# Side-chain swaps in a minibinder for a Fusarium dehydrogenase domain

The target was the lactate/malate dehydrogenase N-terminal domain-containing protein from Fusarium.

Target sequence: MDSSSRIAIVGVGEVGGAVAYNLTLSSIASELLLVDLDLTLRNAQVEDLSDAAYSTGSSTRVRAATFREAAQSDIVIITAASKHTLGQTTADYTSRNTFMIREVMDAMKPFRSDTILLVVANPVDLLTSIAQEMSGLPKSQVTALFVPTSGG

Starting minibinder: RRRIRRSLKRELQAALARFKNDGNVDDADAALEDIFDDDDDDDDDDDEFFEFFRNLFRNIRRFKGSPNYKLLFVILIKIFLVVFDIFDDQ

Co-folded model of the target and the binder:
């Protein structure tokens, strides 16, 4: 079975899981790879989204993947945004997200040269800069998507 | 305020619908440009919310002309709408 497009979701917590769910139901890609440092979470999300794809007749195949495998995708979406951060200061949030992005990037490199890397995490400019530097991809292929911090 | 946010959400959904119907990202992009220009200059409810919209628009323009632009256009808006719903939750 041929795959015409592969999207990887790296980080499948609240935001990443919701993005993966929406993309799965939209049948936008042939294959959706789920990756997370927390393997129990990753596997649970794969089961949930595969059930959803079956139930709705989506043509997208959802599966677990390694970080190295994800870096060979057409589009890689890295998420770290979450509403579960009770009592976190801005400095704590920044430190944890910076550590996470470096760990994730180190696990994924080297990247396919034409991969598009989308970072959905705060602080947007800092994490995008780290991801761009560590990936070795041109700046035109790496961008950040702002995420509100104060719930509306 | 919330009316403005919901109006902008509906405009983004309409832009996606135009893209699905026509396959012409330029028409959808132009429609989004009108939204950005007109409604965010006045009495904004939330600086962070308009930053959120501006960031989306910058990213869409950033990829204009790239080989995967059509796919990226859809993905960027879908990510935005997902994030919007999560953080606009009551």
């Amino acid at each position: 079975m041929d795959s015409s497009s592969r999207i990887a979701i790296v980080g499948v917590g609240e935001v990443g899981g919701a993005v993966a769910y929406n993309l799965t139901l939209s049948s936008i890609a042939s294959e959706l790879l789920l990756v997370d440092l927390d393997l129990t979470l990753r596997n649970a999300q794969v089961e949930d989204l595969s059930d959803a794809a079956y139930s709705t007749g989506s043509s997208t195949r959802v599966r677990a993947a390694t970080f190295r495998e994800a870096a060979q995708s057409d589009i890689v979406i890295i998420t770290a945004a979450s509403k579960h951060t009770l009592g976190q200061t801005t400095a704590d949030y920044t430190s944890r997200n910076t550590f996470m992005i470096r760990e994730v990037m180190d696990a994924m490199k080297p990247f396919r040269s034409d991969t598009i890397l989308l970072v959905v995490a705060n602080p947007v400019d800092l994490l995008t800069s780290i991801a761009q530097e560590m990936s070795g991809l041109p700046k035109s292929q790496v961008t950040a998507l702002f995420v509100p911090t104060s719930g509306g | 305020r919330r009316r403005i946010r919901r109006s902008l959400k509906r405009e983004l959904q309409a832009a996606l619908a135009r893209f699905k119907n026509d396959g012409n990202v330029d028409d959808a992009d132009a429609a989004l440009e009108d939204i950005f220009d007109d409604d965010d200059d006045d009495d904004d409810d939330d600086d962070e919310f308009f930053e959120f919209f501006r960031n989306l628009f910058r990213n869409i323009r950033r990829f204009k002309g790239s080989p995967n632009y059509k796919l990226l256009f859809v993905i960027l808006i879908k990510i935005f709408l997902v994030v919007f719903d999560i953080f606009d939750d009551q």

Every structure and binding outcome here came from prediction, and nothing was measured.

## Swaps to Asn5, Tyr48, Thr59 and Trp72

The binder received asparagine in place of Arg5, tyrosine in place of Glu48, threonine in place of Asn59 and tryptophan in place of Leu72. Arg5 had no regular partner. On the target, Glu48 had engaged the Phe146–Ser150 loop, Asn59 the Thr143–Leu145 strand, and Leu72 both Ile75 and Ile116.

The combination was predicted to be very harmful. No reliable binding arrangement emerged, so the damage could not be traced to one swap.

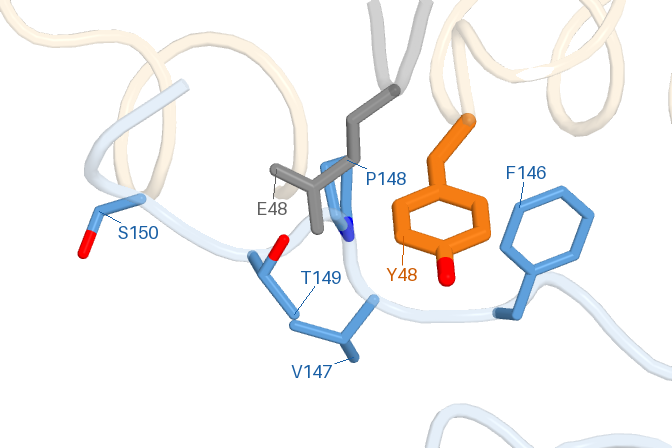
Tyrosine (orange) in place of the binder's Glu48 (gray), with target residues Phe146 to Ser150 (blue). The close-ups each come from a single predicted structure, whose polar contacts are dashed; the discussion ignores those that don't recur across predictions.

## Swaps to Ile48, Asp51, Arg52 and Val62

This variant carried isoleucine in place of Glu48, aspartate in place of Glu51, arginine in place of Phe52 and valine in place of Arg62. The first three positions had touched target Phe146, while Arg62 had hydrogen-bonded to the target backbone at Lys139 and Val142.

Together they were predicted to be harmful. Arg52 formed a salt bridge with target Asp125, but Ile48 and Asp51 disengaged, Val62 only grazed target Ser140, and binder Asn55 lost its hydrogen bonds to the target backbone. The new charge pair probably could not repay those losses.

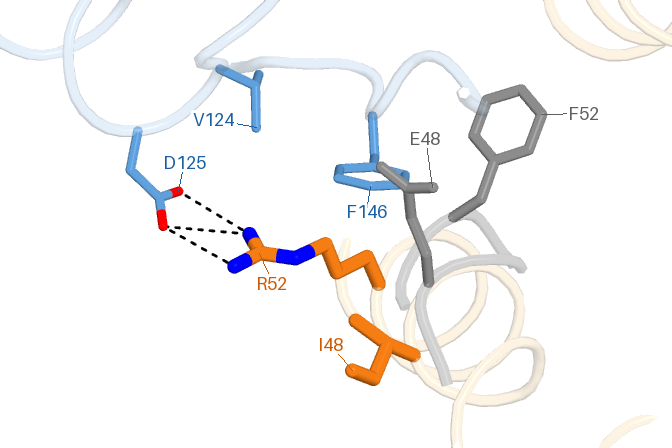
Isoleucine and arginine in place of Glu48 and Phe52, with the old binder overlaid on the new pose beside target Val124, Asp125 and Phe146.

## Swaps to Lys5, Ala48, His59 and Asn88

Next came lysine in place of Arg5, alanine in place of Glu48, histidine in place of Asn59 and asparagine in place of Asp88. Only Glu48 and Asn59 had held the target, including hydrogen bonds to its Thr149 and Thr143, respectively.

The predicted effect was severely harmful, and no dependable complex remained. Asn59 fell under suspicion, though both of its replacements had come with swaps at positions 5 and 48.

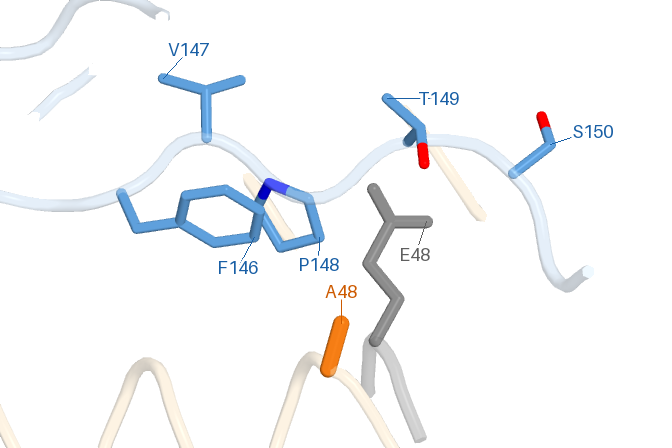
Alanine in place of Glu48, with target residues Phe146 to Ser150.

## Swaps to Lys5, Asp48, Leu51 and Leu74

The swaps were lysine in place of Arg5, aspartate in place of Glu48, leucine in place of Glu51 and leucine in place of Val74. Both glutamates had touched target Phe146, Val74 had met target Ile28, and Arg5 had been free.

This set was predicted to be harmful. Most contacts survived, but the shorter Asp48 no longer reached the backbone of target Ser150. That small difference did not clearly explain the result.

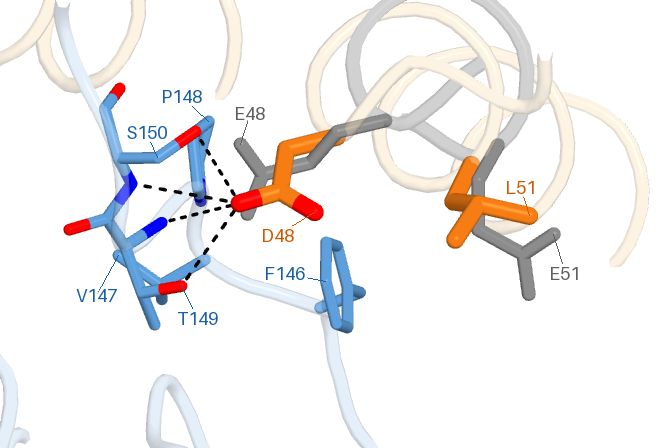
Aspartate and leucine in place of Glu48 and Glu51, with target residues Phe146 to Ser150.

## Swaps to Ser55 and Ala71

Serine went in place of Asn55, and alanine in place of Leu71. Asn55 had hydrogen-bonded to the target backbone at Ala144 and Phe146 and touched Leu145 between them; Leu71 had covered target Ile28 and Ile75.

Prediction marked the pair as harmful. Ser55 held only target Phe146, and Ala71 scarcely reached target Ile28. Both side chains were probably too short to cover the original surface.

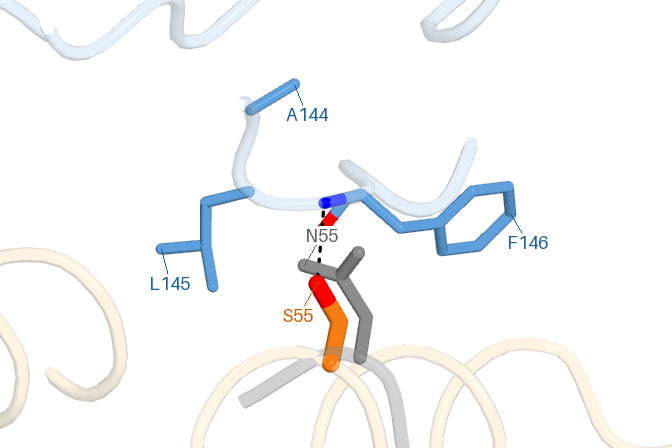
Serine in place of Asn55, with target Ala144, Leu145 and Phe146.

## Swaps to Leu51 and Tyr52

This variant had leucine in place of Glu51 and tyrosine in place of Phe52. Both old residues had rested against target Phe146, and Phe52 also against target Pro148.

The swaps were predicted to be harmful. Leu51 lost contact, Tyr52 hydrogen-bonded to the backbone of target Phe146, and binder Asn55 lost its backbone partners. The new hydroxyl may have competed with Asn55, so that adding a hydrogen bond cost existing ones.

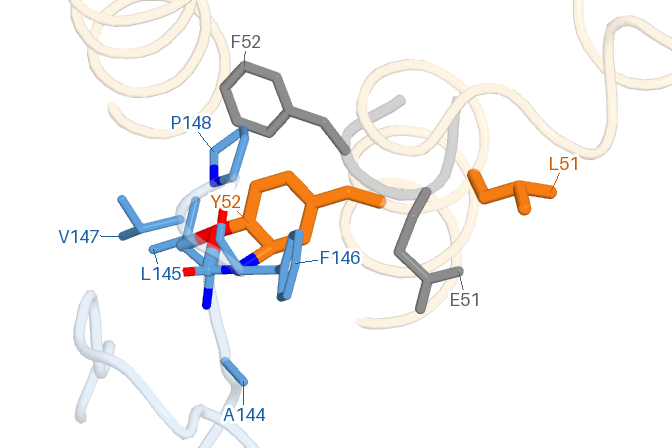
Tyrosine and leucine in place of Phe52 and Glu51, with target residues Ala144 to Pro148.

## Swaps to Phe75 and Tyr78

The binder took phenylalanine in place of its Ile75 and tyrosine in place of Lys78. The isoleucine had touched target Ile7, and the lysine target Leu23 and Ser26.

In the prediction this was very harmful, leaving no trustworthy placement of the binder. The aromatic rings may have been too bulky for this face of its fourth helix.

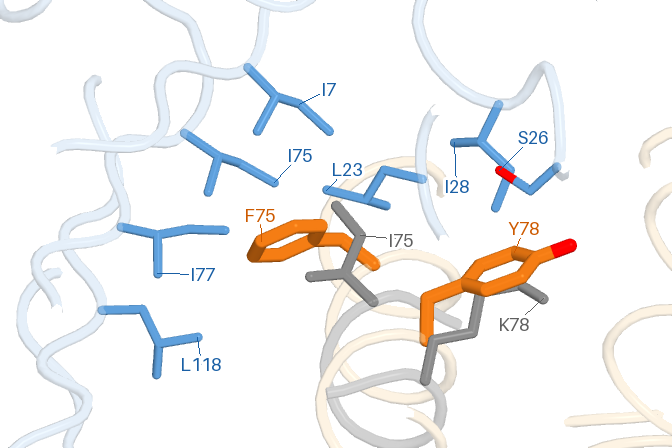
Phenylalanine and tyrosine in place of binder Ile75 and Lys78, with target residues including Ile7, Leu23 and Ser26.

## Swaps to Val39, Tyr49, Ala52 and Val75

Here valine stood in place of Asp39, tyrosine in place of Phe49, alanine in place of Phe52 and valine in place of binder Ile75. Only the last two had steady target partners: Phe146 and Pro148 for position 52, and Ile7 for position 75.

The set was predicted to be helpful and became the best design so far. Tyr49 reached target Pro148, Ala52 still touched target Phe146, and Val75 brushed a hydrophobic patch around target Ile7; Val39 stayed clear. Smaller residues at 52 and 75 may have eased the fit, though no swap was isolated.

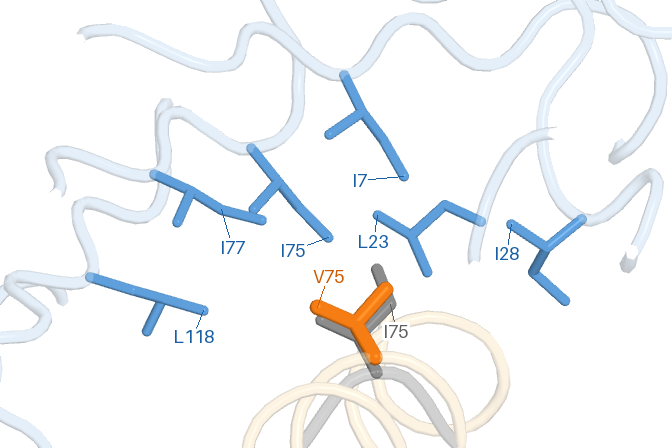
Valine in place of binder Ile75, with target residues including Ile7, Leu23, Ile77 and Leu118.

## Swaps to Arg11, Ala27, Val36 and Ser48

That design received arginine in place of Glu11, alanine in place of Asp27, valine in place of Phe36 and serine in place of Glu48. Only Glu48 had engaged the target, along its Phe146–Ser150 loop.

Predicted to be helpful, all four swaps were carried forward. Ser48 still touched target Phe146 and Pro148 and hydrogen-bonded to the target backbone at Thr149, while binder Ile86 and Phe87 gained target Lys83 and Leu86, respectively. Serine apparently sufficed at the loop, but the swaps outside the interface could also have contributed.

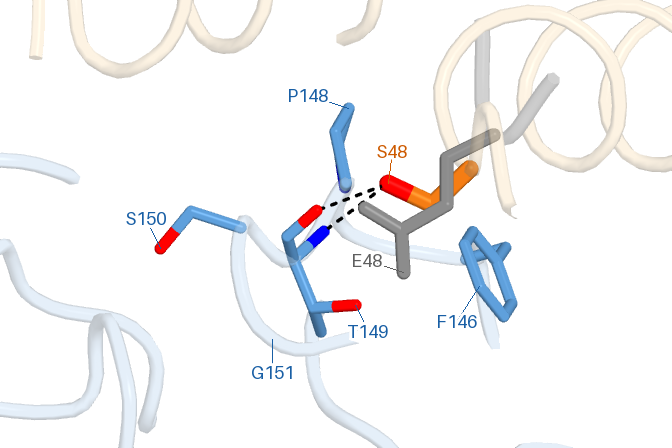
Serine in place of Glu48, with target Phe146 and Pro148 to Gly151.

## Swaps to Asn66 and Gln78

Asparagine was put in place of Ser66, which had no regular partner, and glutamine in place of Lys78, which had hydrogen-bonded to target Asn22 and Ser26 and touched target Leu23.

The predicted effect was helpful, and both swaps joined the best design so far. Asn66 lightly met target Ile116, while Gln78 kept target Leu23 and Ser26. A neutral amide may sit more comfortably than a charge beside leucine, although the contacts did not settle the cause.

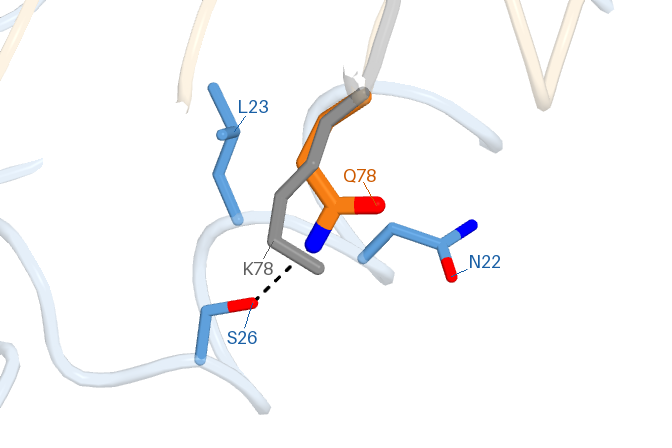
Glutamine in place of Lys78, with target Asn22, Leu23 and Ser26.

## Swaps to Met72 and Phe76

The variant put methionine in place of Leu72 and phenylalanine in place of Leu76. The former leucine had covered target Ile75 and Ile116, the latter target Leu118 and Leu145.

The pair was predicted to be harmful. Met72 kept only target Ile116, Phe76 traded target Leu145 for Thr143, and binder Phe63 lost target Leu118. Shape seemed to matter here as well as hydrophobicity.

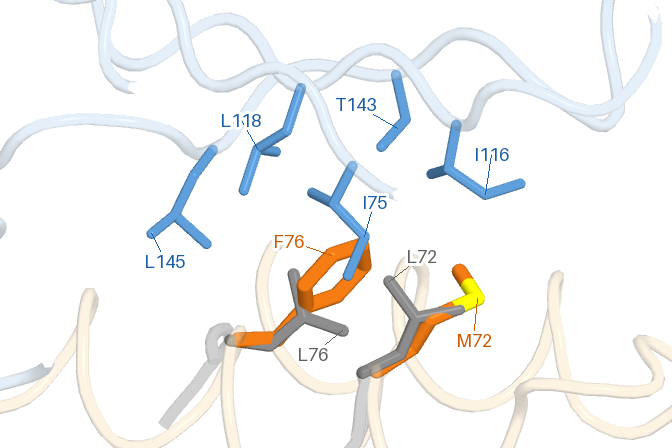
Phenylalanine and methionine in place of Leu76 and Leu72, with target Ile75, Ile116, Leu118, Thr143 and Leu145.

## Swaps to His5, Val48, Ile62 and Ser90

Histidine went in place of Arg5, valine in place of Ser48, isoleucine in place of Arg62 and serine in place of Gln90. Ser48 had hydrogen-bonded to target Thr149 and Ser150, and Arg62 to target Lys139 and Thr143. Arg5 had grazed target Gly152, and Gln90 had been free.

These swaps were predicted to be harmless but brought no clear gain and were not kept. Val48 still lay against target Phe146 and Pro148, and Ile62 brushed target Ser140. The lost hydrogen bonds appeared dispensable, perhaps offset by one regained between binder Asn59 and target Ala144.

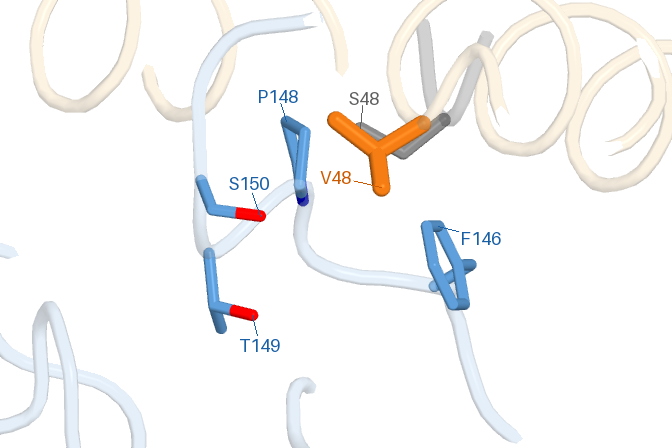
Valine in place of Ser48, with target Phe146 and Pro148 to Ser150.

## Swaps to Tyr20, Thr62, Tyr79 and Val87

This variant had tyrosine in place of both Lys20 and Ile79, threonine in place of Arg62 and valine in place of Phe87. Lys20 had bonded to target Ser26, and Arg62 to target Lys139 and Thr143. Ile79 had nestled among target Val19, Ile77, Val120 and Leu145, and Phe87 against target Ala81, Lys83 and Val147.

The combination was predicted to be harmful. Tyr79 reached the backbone of target Phe146, the binder shifted, and its Ser48 lost loop contacts. Tyr20 rested on target Ser26, while Thr62 and Val87 made little or no contact. An oversized residue at 79 or the missing ring at 87 may have been responsible.

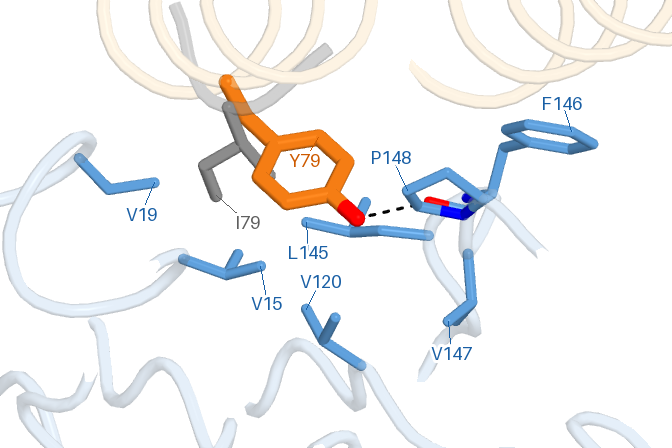
Tyrosine in place of Ile79, with target residues including Val19, Val120, Leu145 and Phe146.

## Swaps to Ile32 and Ala82

Isoleucine was tried in place of Leu32, outside the interface, with alanine in place of Val82, which had touched target Ala18, Val19 and Asn22.

The pair was predicted to be harmless, and the best design so far stood. Ala82 kept target Ala18 and Val19, while binder Gln78 gained a backbone hydrogen bond with target Asn22, possibly compensating for the smaller side chain.

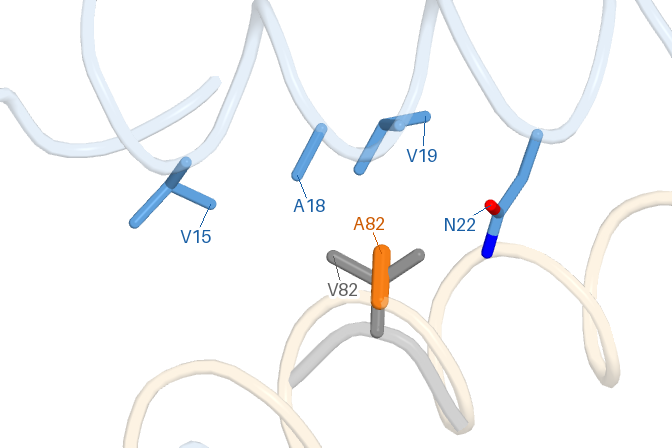
Alanine in place of Val82, with target Val15, Ala18, Val19 and Asn22.

## Swaps to Lys68 and Ala82

Lysine in place of Asn68 accompanied alanine in place of Val82. Asn68 had skimmed target Asp74, and Val82 had met the target helix around Val19.

Again the predicted effect was neutral, and neither swap was retained. Ala82 behaved as before, and Lys68 formed a salt bridge with target Asp74. Such pairs often yield little, because both charges must give up favorable contact with water.

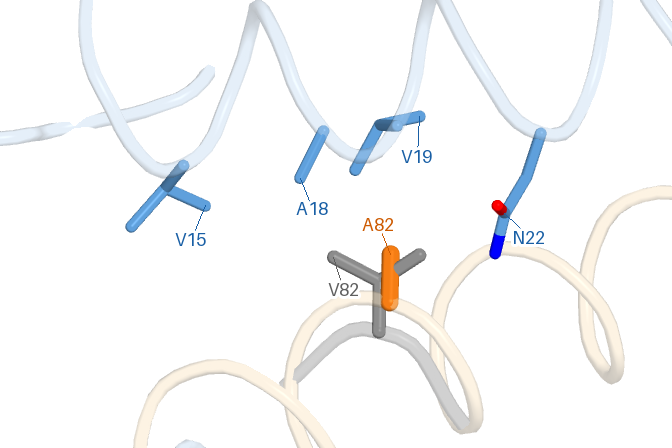
Alanine in place of Val82, beside target Val15, Ala18, Val19 and Asn22.

## Swaps to Glu48, Gly62, Leu68 and Ala82

The binder took glutamate in place of Ser48, glycine in place of Arg62, leucine in place of Asn68 and alanine in place of Val82. Their target partners had included Ser150, Lys139, Asp74 and Val19, respectively.

Predicted to be harmless, the set was not adopted. Glu48 hydrogen-bonded to the target loop, Gly62 lost contact, Leu68 grazed target Asp74 and Ile116, and Ala82 stayed against the target helix. Arg62 again seemed expendable.

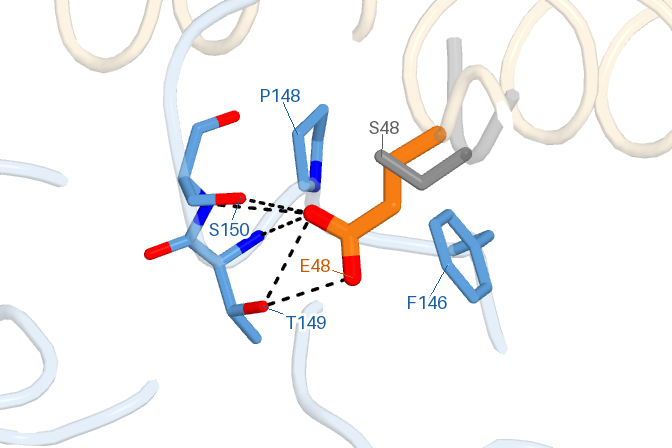
Glutamate in place of Ser48, with target Phe146 and Pro148 to Ser150.

## Swaps to Leu51 and Val63

Leucine stood in place of Glu51, a neighbor of target Phe146, and valine in place of Phe63, which had spanned target Ile116, Leu118 and Thr143.

Prediction rated the pair harmful. Leu51 kept its partner, but Val63 had none, and binder Asn59 lost target Leu145. Losing the ring was a plausible cause, although every variant containing Leu51 had fared worse.

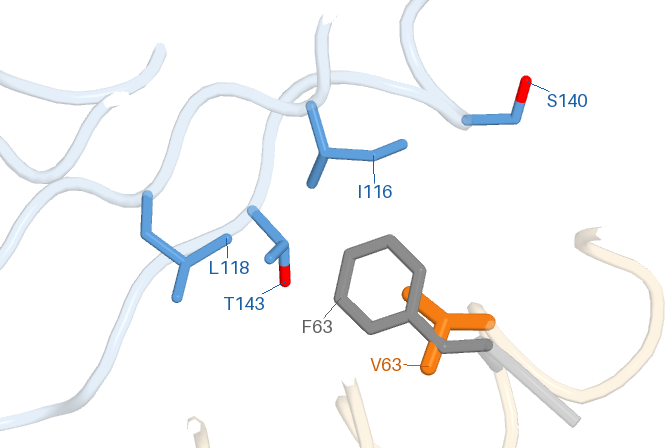
Valine in place of Phe63, with target Ile116, Leu118, Ser140 and Thr143.

## Swaps to Glu48, Leu49, Gln55 and Gly76

The swaps were glutamate in place of Ser48, leucine in place of Tyr49, glutamine in place of Asn55 and glycine in place of Leu76. Ser48 and Tyr49 had lain along the target loop, Asn55 against target Leu145 and Phe146, and Leu76 against target Leu118 and Leu145.

Together they were predicted to be harmful. Glu48 and Leu49 still reached the loop, but Gln55 lost target Leu145 and Gly76 made no lasting contact. Glycine probably left a cavity and may have loosened the helix.

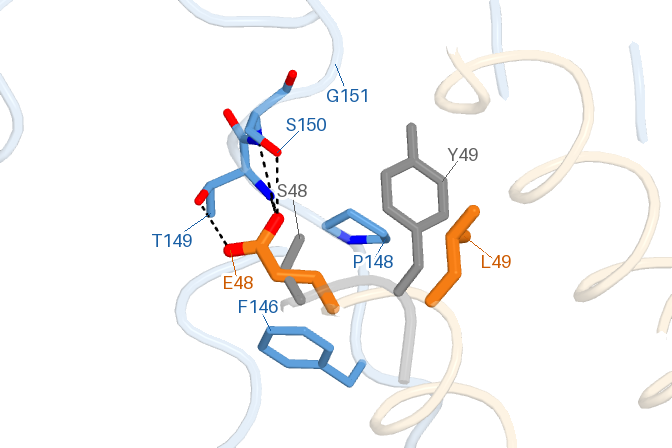
Glutamate and leucine in place of Ser48 and Tyr49, with target Phe146 and Pro148 to Gly151.

## The resulting design

The best design overall carried Arg11, Ala27, Val36, Val39, Ser48, Tyr49, Ala52, Asn66, Val75 and Gln78. It was predicted to be far better than the start, with a confidently modelled interface.

Final sequence: RRRIRRSLKRRLQAALARFKNDGNVDAADAALEDIVDDVDDDDDDDDSYFEAFRNLFRNIRRFKGNPNYKLLFVVLIQIFLVVFDIFDDQ

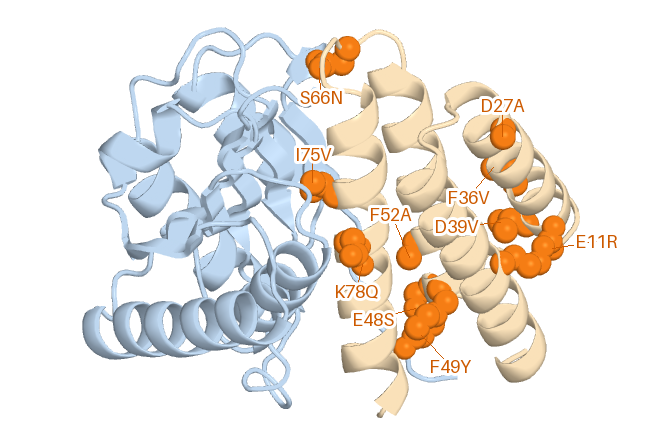
The final complex, with the target pale blue, the binder pale orange and the changed side chains as orange spheres.

## What this target wants from a binder

The predictions favored a closely fitted hydrophobic core. Binder Phe63, Leu71, Leu72, Leu76 and Ile79 covered the target's strands around Ile75, Ile116, Leu118 and Leu145, with binder Val83, Ile86 and Phe87 extending the surface. Alongside, binder Asn55 and Asn59 supplied short amides for hydrogen bonds to the target's Phe146 backbone and Thr143. Every variant replacing either fared worse, though always with other swaps present.

Near the target loop, the favored binder combined serine at 48, tyrosine at 49 and alanine at 52, and its fourth helix carried a small hydrophobic residue at 75 and glutamine at 78. Binder positions 48, 62, 68 and 82 tolerated alternatives, and an added salt bridge brought no evident benefit.

The predictions argued against aromatic residues at binder positions 75, 76, 78 and 79, against shrinking 63, 71, 76 or 87, and against swaps at 51 and 52 that cost Asn55 its hydrogen bonds.